Designing a minibinder against the copper chaperone CopZ

The binder covers a largely greasy, helical stretch near the C-terminus of CopZ, a copper chaperone from Bacteroidota. The binder has 93 residues and meets this surface with its second and third helices. Every structure and binding effect described here comes from computation, and none has been measured.

The target, possibly one domain of the full protein, is: MKTIIEIQNLKCGGCEKTITDNLSKIAGVSDVVVDHETSTVNLEYVSEDSLRKVIEKLSKLGYPVTGEKNDIGKKATSYVSCMIGKITS

The starting binder is: KKKKKFKKKFKRIAKLLKGGTNKEVQELLIEAQIMPEELQEDYADEIDEIKNKGEGDDKGEEEIEKLQEEFEKAIKKVIDEIVELILKKANNQ

The target's helical face runs from I72 through A76, Y79, V80, M83 and I84 to I87, with the lysines K75 and K86 among them. Each variant is built from the incumbent, the best design so far, and compared with it. All replacements are in the binder.

If E31W were the only difference from the starting design, would predicted binding remain the same? No, it would fall sharply. In helix 2, E31 lies against the target's K86 and forms a salt bridge with it. Tryptophan removes the negative charge and adds a bulky ring, and the complex can no longer be modelled with confidence. Either change could be responsible. The starting design stays.

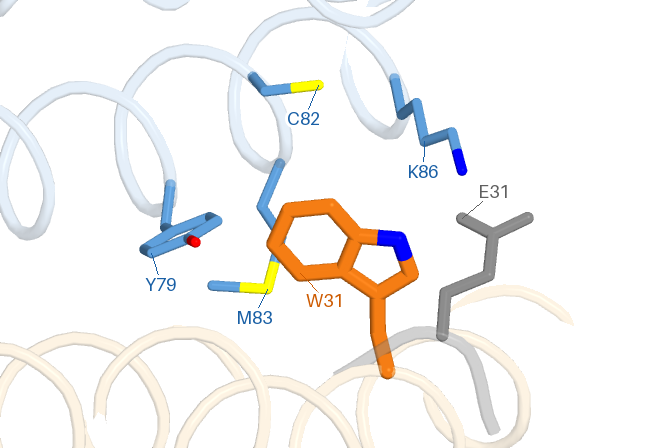
E31W near the target's Y79, C82, M83 and K86, with the old side chain in gray, the new one in orange and target residues in blue. Each close-up shows one of several predicted models, with close polar atoms joined by dashes; the discussion ignores those that don't recur across predictions.

What does A74R do to predicted binding? It impairs it severely. The small A74 of helix 3 rests against the target's I72, and with arginine there, no reliable bound arrangement emerges. A long, charged side chain probably fits poorly in this close, nonpolar spot, so alanine is kept.

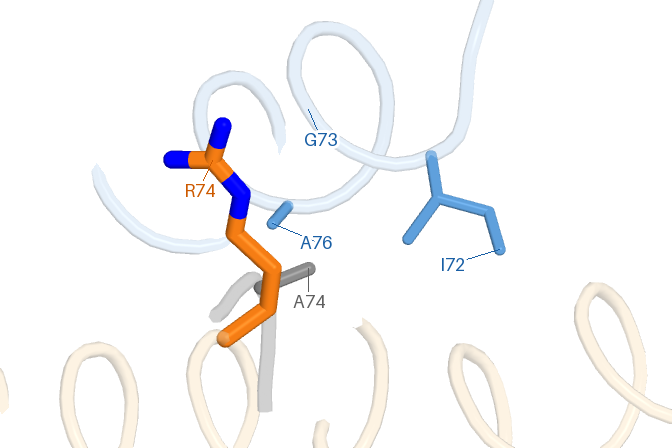
A74R beside the target's I72, G73 and A76.

Is the binder expected to bind better with A74L/I86A/K89T? No, much worse. In the incumbent, A74 meets the target's I72, while farther along helix 3, I86 grazes the target's I87 and K89 lies against it. The variant's placement is too uncertain to read contacts from. Crowding at 74 and shorter side chains around the target's I87 are both plausible causes, and all of these replacements are dropped.

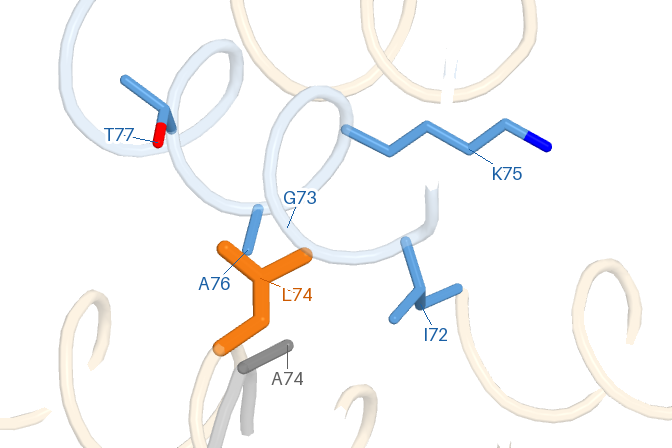
A74L, with the variant laid onto the earlier design's pose, near the target's I72, G73, K75, A76 and T77.

If E46M were the only change, would predicted binding hold steady? No, it would rise greatly. In helix 2, E46 forms a salt bridge with the target's K75. Methionine gives that up and instead settles against the target's D71, I72 and K75. An exposed salt bridge often contributes little because water competes for both charges, and a flexible nonpolar chain covering the isoleucine and the lysine's hydrocarbon stem appears to be worth more. This variant becomes the incumbent.

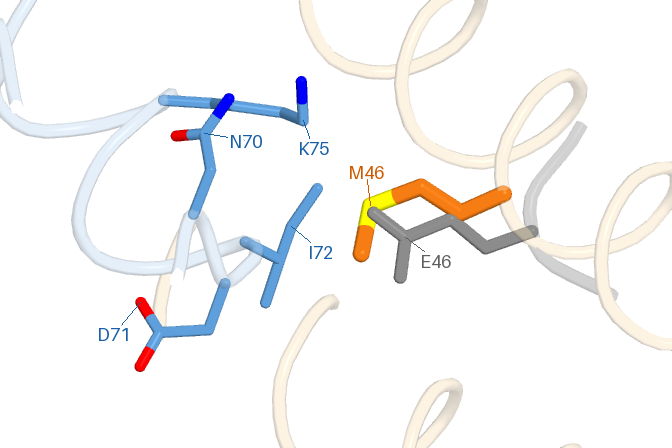
E46M with the target's N70, D71, I72 and K75.

How does N91A affect modelled binding? It leaves it essentially unchanged. Position 91 is near the end of helix 3, and neither asparagine nor alanine makes lasting contact with the target. The incumbent keeps N91.

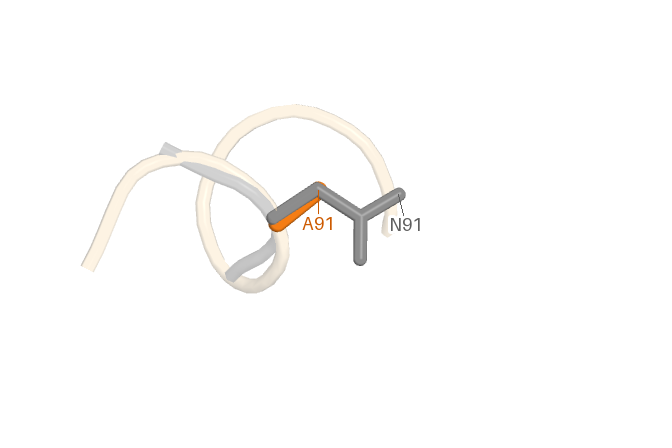
N91A, with no target residue close enough to draw.

Does the binder fare better in the prediction with L39R? No, far worse. L39 of helix 2 nestles among the target's I72, K75, A76 and Y79. With arginine, the model finds no convincing way to dock the binder. Burying a positive charge in a mostly nonpolar hollow, next to a target lysine, is likely costly. Leucine stays.

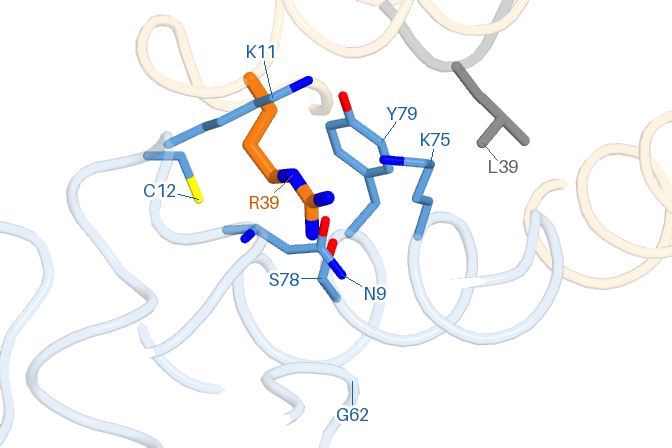
L39R, with the variant laid onto the earlier design's pose, near the target's N9, K11, C12, G62, K75, S78 and Y79.

Would computed binding stay the same with E31M/V78S? No, it would drop steeply. M31 touches the target's M83 and K86 but cannot form the salt bridge that E31 makes. In helix 3, V78 sits on the target's A76, whereas the small, polar serine only brushes A76 and V80. The binder's M35 and E81 also lose their hold on the target's C82 and V80, respectively, although its I82 gains V80. Lost charge pairing and looser packing could each contribute, and neither replacement is kept.

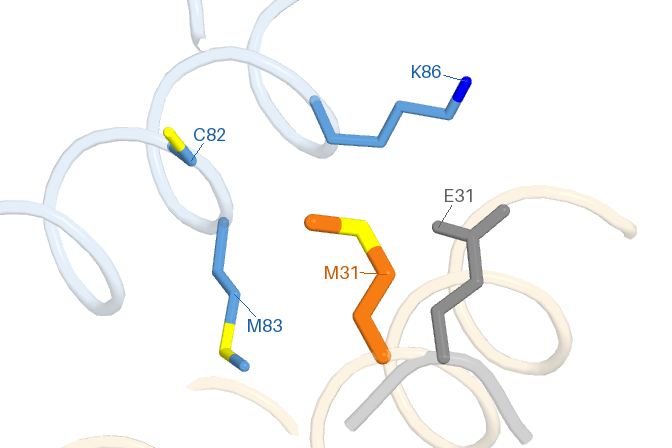
E31M next to the target's C82, M83 and K86.

What do the replacements E70D/I82L do to predicted binding? They enhance it. Both are in helix 3. Either acid at 70 only skims the target's I72, and leucine at 82 lies on the target's M83 just as isoleucine does. Elsewhere, the binder's L28 gains contact with M83, while A74 eases away from the target's I72. Leucine's different branching may let the helices close better around the methionine, but these small shifts do not clearly explain the gain. Both replacements join the incumbent.

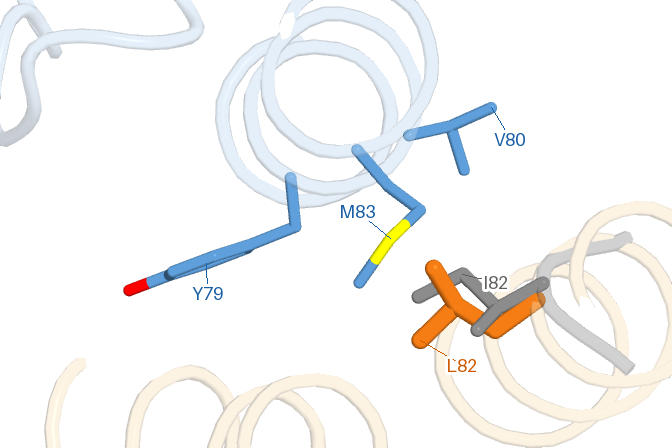
I82L among the target's Y79, V80 and M83.

Is binding predicted to improve with L28K/Y43W? No, it is much worse. In helix 2, L28 covers the target's M83, K86 and I87, and Y43 lightly touches its I72. The variant yields no trustworthy complex. A lysine on greasy surface beside the target's K86 looks unfavorable, though the larger ring at 43 may share the blame. The incumbent stands.

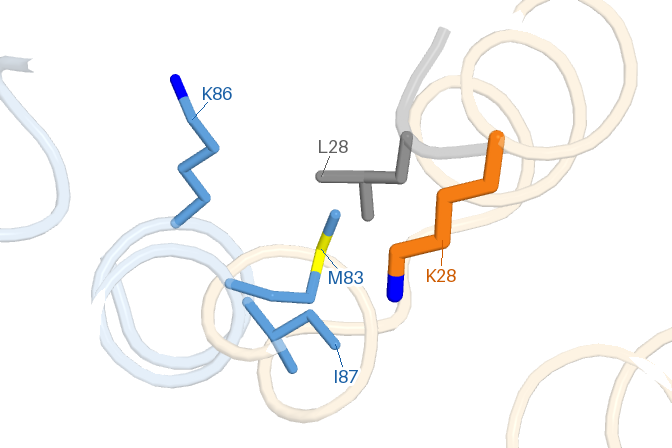
L28K, with the variant laid onto the earlier design's pose, near the target's M83, K86 and I87.

If only L85F/K89V were introduced, would modelled binding be unchanged? No, it would decrease greatly. Near the end of helix 3, L85 lies on the target's M83 and I84, while phenylalanine meets I84 and I87 instead. Valine at 89 keeps the lysine's contact with the target's I87. The binder's M35 loses the target's C82, and A74 regains its I72. Uncovering part of M83 may matter, but the contacts hardly account for so large a loss. The pair is discarded.

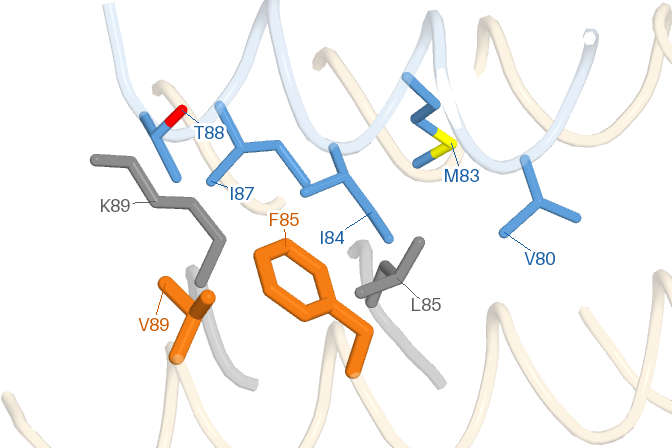
L85F/K89V with the target's V80, M83, I84, I87 and T88.

What effect does M35L/A74L/E81D have on expected binding? It weakens it severely. M35 of helix 2 reaches the target's Y79, C82 and M83, and the shorter leucine misses C82. L74 presses on the target's I72, G73 and A76, where alanine sits only lightly, and D81 keeps the glutamate's contact with V80. The binder's V78 and L85 gain contacts, but L28 loses the target's M83 and F71 loses its I72. Extra bulk at 74 may wedge the helices out of place, which would fit the earlier variants there, although leucine is never tested alone. Nothing is carried forward.

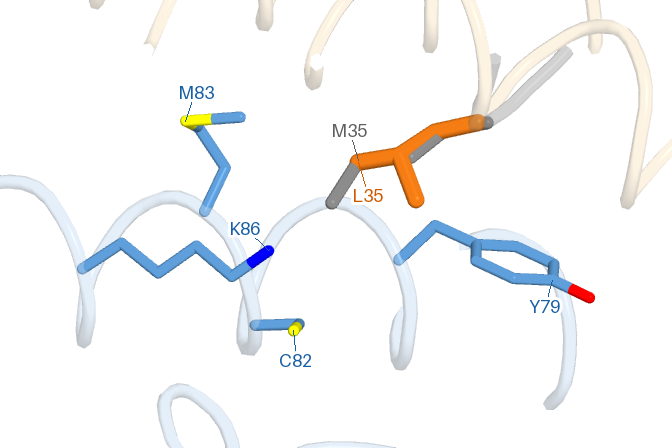
M35L facing the target's Y79, C82, M83 and K86.

Does A32E/L39K make a better binder in the model? No, a far worse one. A32 of helix 2 just reaches the target's M83, and L39 fills the hollow between its I72, K75, A76 and Y79. With both positions charged, the binder has no well-defined place on the target. This echoes L39R and suggests that the hollow rejects positive charge, though the acid at 32 may add its own cost. Both are left out.

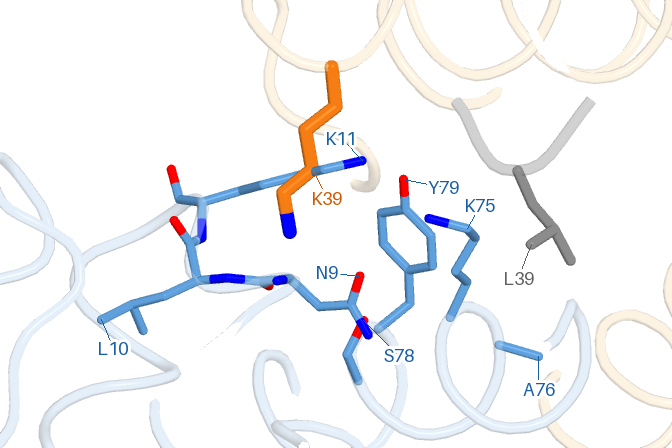
L39K, with the variant laid onto the earlier design's pose, near the target's N9, L10, K11, K75, A76, S78 and Y79.

Would predicted binding remain the same with E38M/E41K/K77F? No, it would increase. In helix 2, M38 keeps the glutamate's contact with the target's Y79 and also reaches K11 in a target loop, while position 41 stays off the interface. In helix 3, K77 has no steady partner in the incumbent, but phenylalanine covers the target's A76 and V80. The binder's A74 and L85 pick up the target's I72 and I87, respectively, as F71 lets go of I72. Broader nonpolar coverage probably helps, though no single replacement can be credited. This variant is the new incumbent.

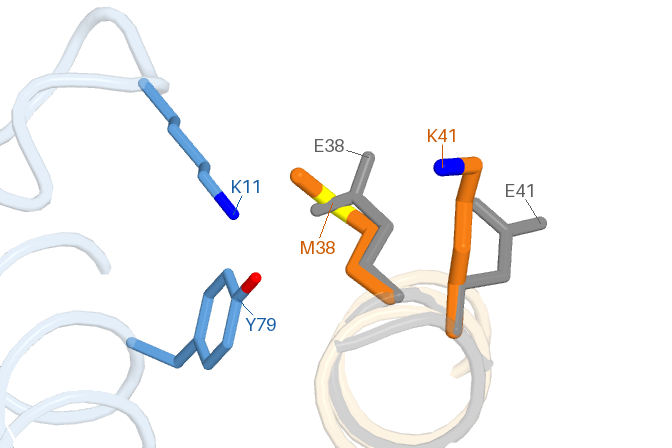
E38M/E41K with the target's K11 and Y79.

What does L28F/V78Y do to computed binding? It impairs it. F28 meets the same target residues as leucine, M83 and I87. Tyrosine at 78 leaves the target's A76, where valine sits, for Y79 and V80. The binder's M35 shifts from the target's C82 to C12, F77 gains T77, and L85 loses I87. The larger rings seem to rearrange the interface without improving its fit, and they are not kept.

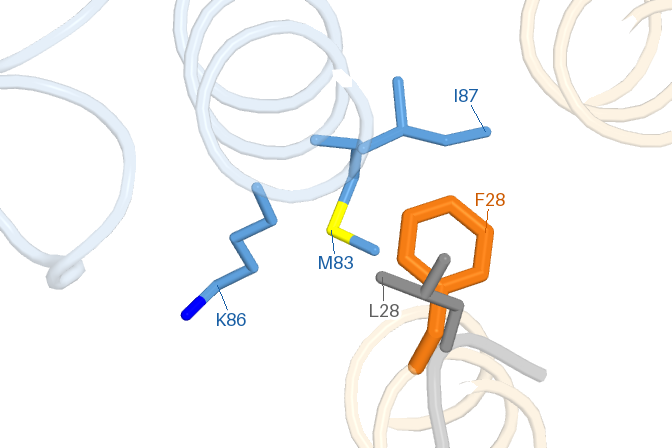
L28F against the target's M83, K86 and I87.

Is the binder predicted to do better with E31F/Y43A/L82F? No, considerably worse. F31 spreads over the target's C12, C82, M83 and K86, but the salt bridge is gone. A43, like the tyrosine, only grazes the target's I72, and F82 extends from M83 to Y79 and V80. The binder's F71 regains the target's I72, but M35 loses C82 and M83, and K89 loses I87. The rings may displace useful packing, and the missing acid at 31 is again a suspect. The incumbent is unchanged.

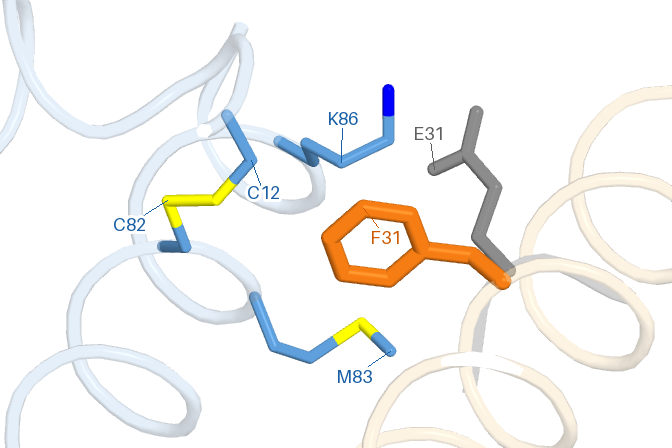
E31F among the target's C12, C82, M83 and K86.

If E31D/A44Q/G56F were the only difference from the incumbent, would modelled binding remain the same? Yes, roughly. Aspartate at 31 preserves both the packing and the salt bridge with the target's K86. Position 44 in helix 2 and position 56 in a loop have no lasting target contact before or after. Set beside the tryptophan, methionine and phenylalanine variants, this suggests that negative charge matters more at 31 than exact length. With no gain, the incumbent stays.

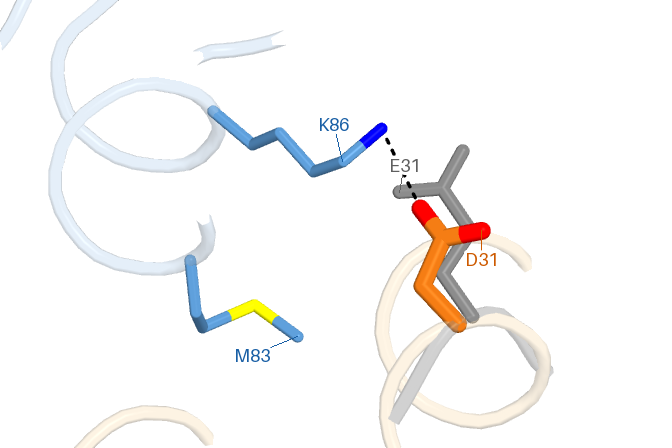
E31D near the target's M83 and K86.

What does Q26L/G60A do to predicted binding? It makes little difference. Position 26 in helix 2 and position 60 in helix 3 stay clear of the target with either side chain, and the replacements are not adopted.

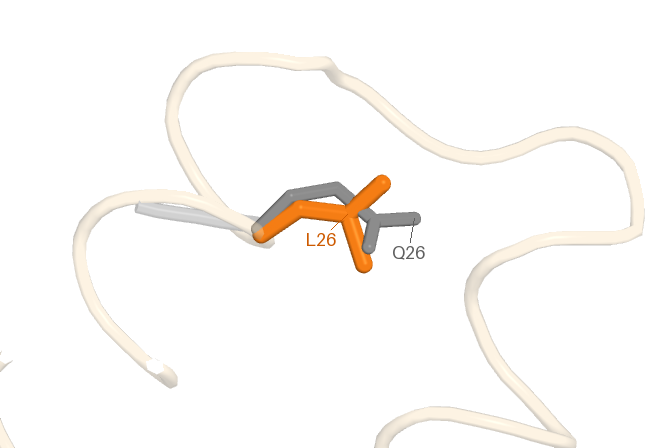
Q26L, with no target residue near enough to be shown.

The best design overall carries E38M/E41K/E46M/E70D/K77F/I82L. It is predicted to bind far better than the starting design, and its interface is modelled with confidence.

Its sequence is: KKKKKFKKKFKRIAKLLKGGTNKEVQELLIEAQIMPEMLQKDYADMIDEIKNKGEGDDKGEEEIEKLQEDFEKAIKFVIDELVELILKKANNQ

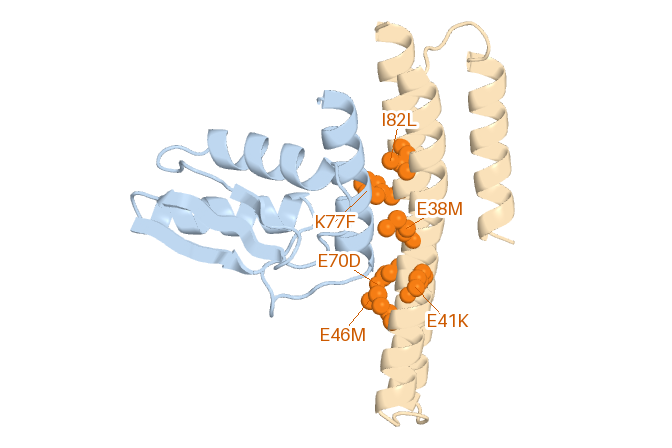
The whole final complex, with the target in pale blue, the binder in pale orange and side chains that differ from the start as orange spheres.

The predictions favor a binder that covers the target's helical face with closely fitted nonpolar side chains. In helix 2, that means leucine at 39 in the hollow beside the target's I72 and Y79, methionine at 35 across Y79, C82 and M83, and leucine at 28 over M83 and I87. Methionine at 46, covering the target's I72 and K75, is the clearest single improvement. In helix 3, the favored pattern is a small alanine at 74, valine at 78 against the target's A76, and leucines at 82 and 85 around its M83. M38 and F77 extend the coverage, though their support, like that for L82, comes from combined replacements.

Among polar contacts, the predictions favor an acid at 31, either glutamate or aspartate, paired with the target's K86. The best design also has D42 forming a salt bridge with the target's K11 and a hydrogen bond with its Y79, although that position is never varied. The predictions weigh against positive charge at 39 or 74 and probably at 28, against losing the acid at 31, and, less certainly, against aromatic rings at 28, 78, 82 and 85. The changes tried away from the interface, at 26, 44, 56, 60 and 91, offer no evident predicted benefit.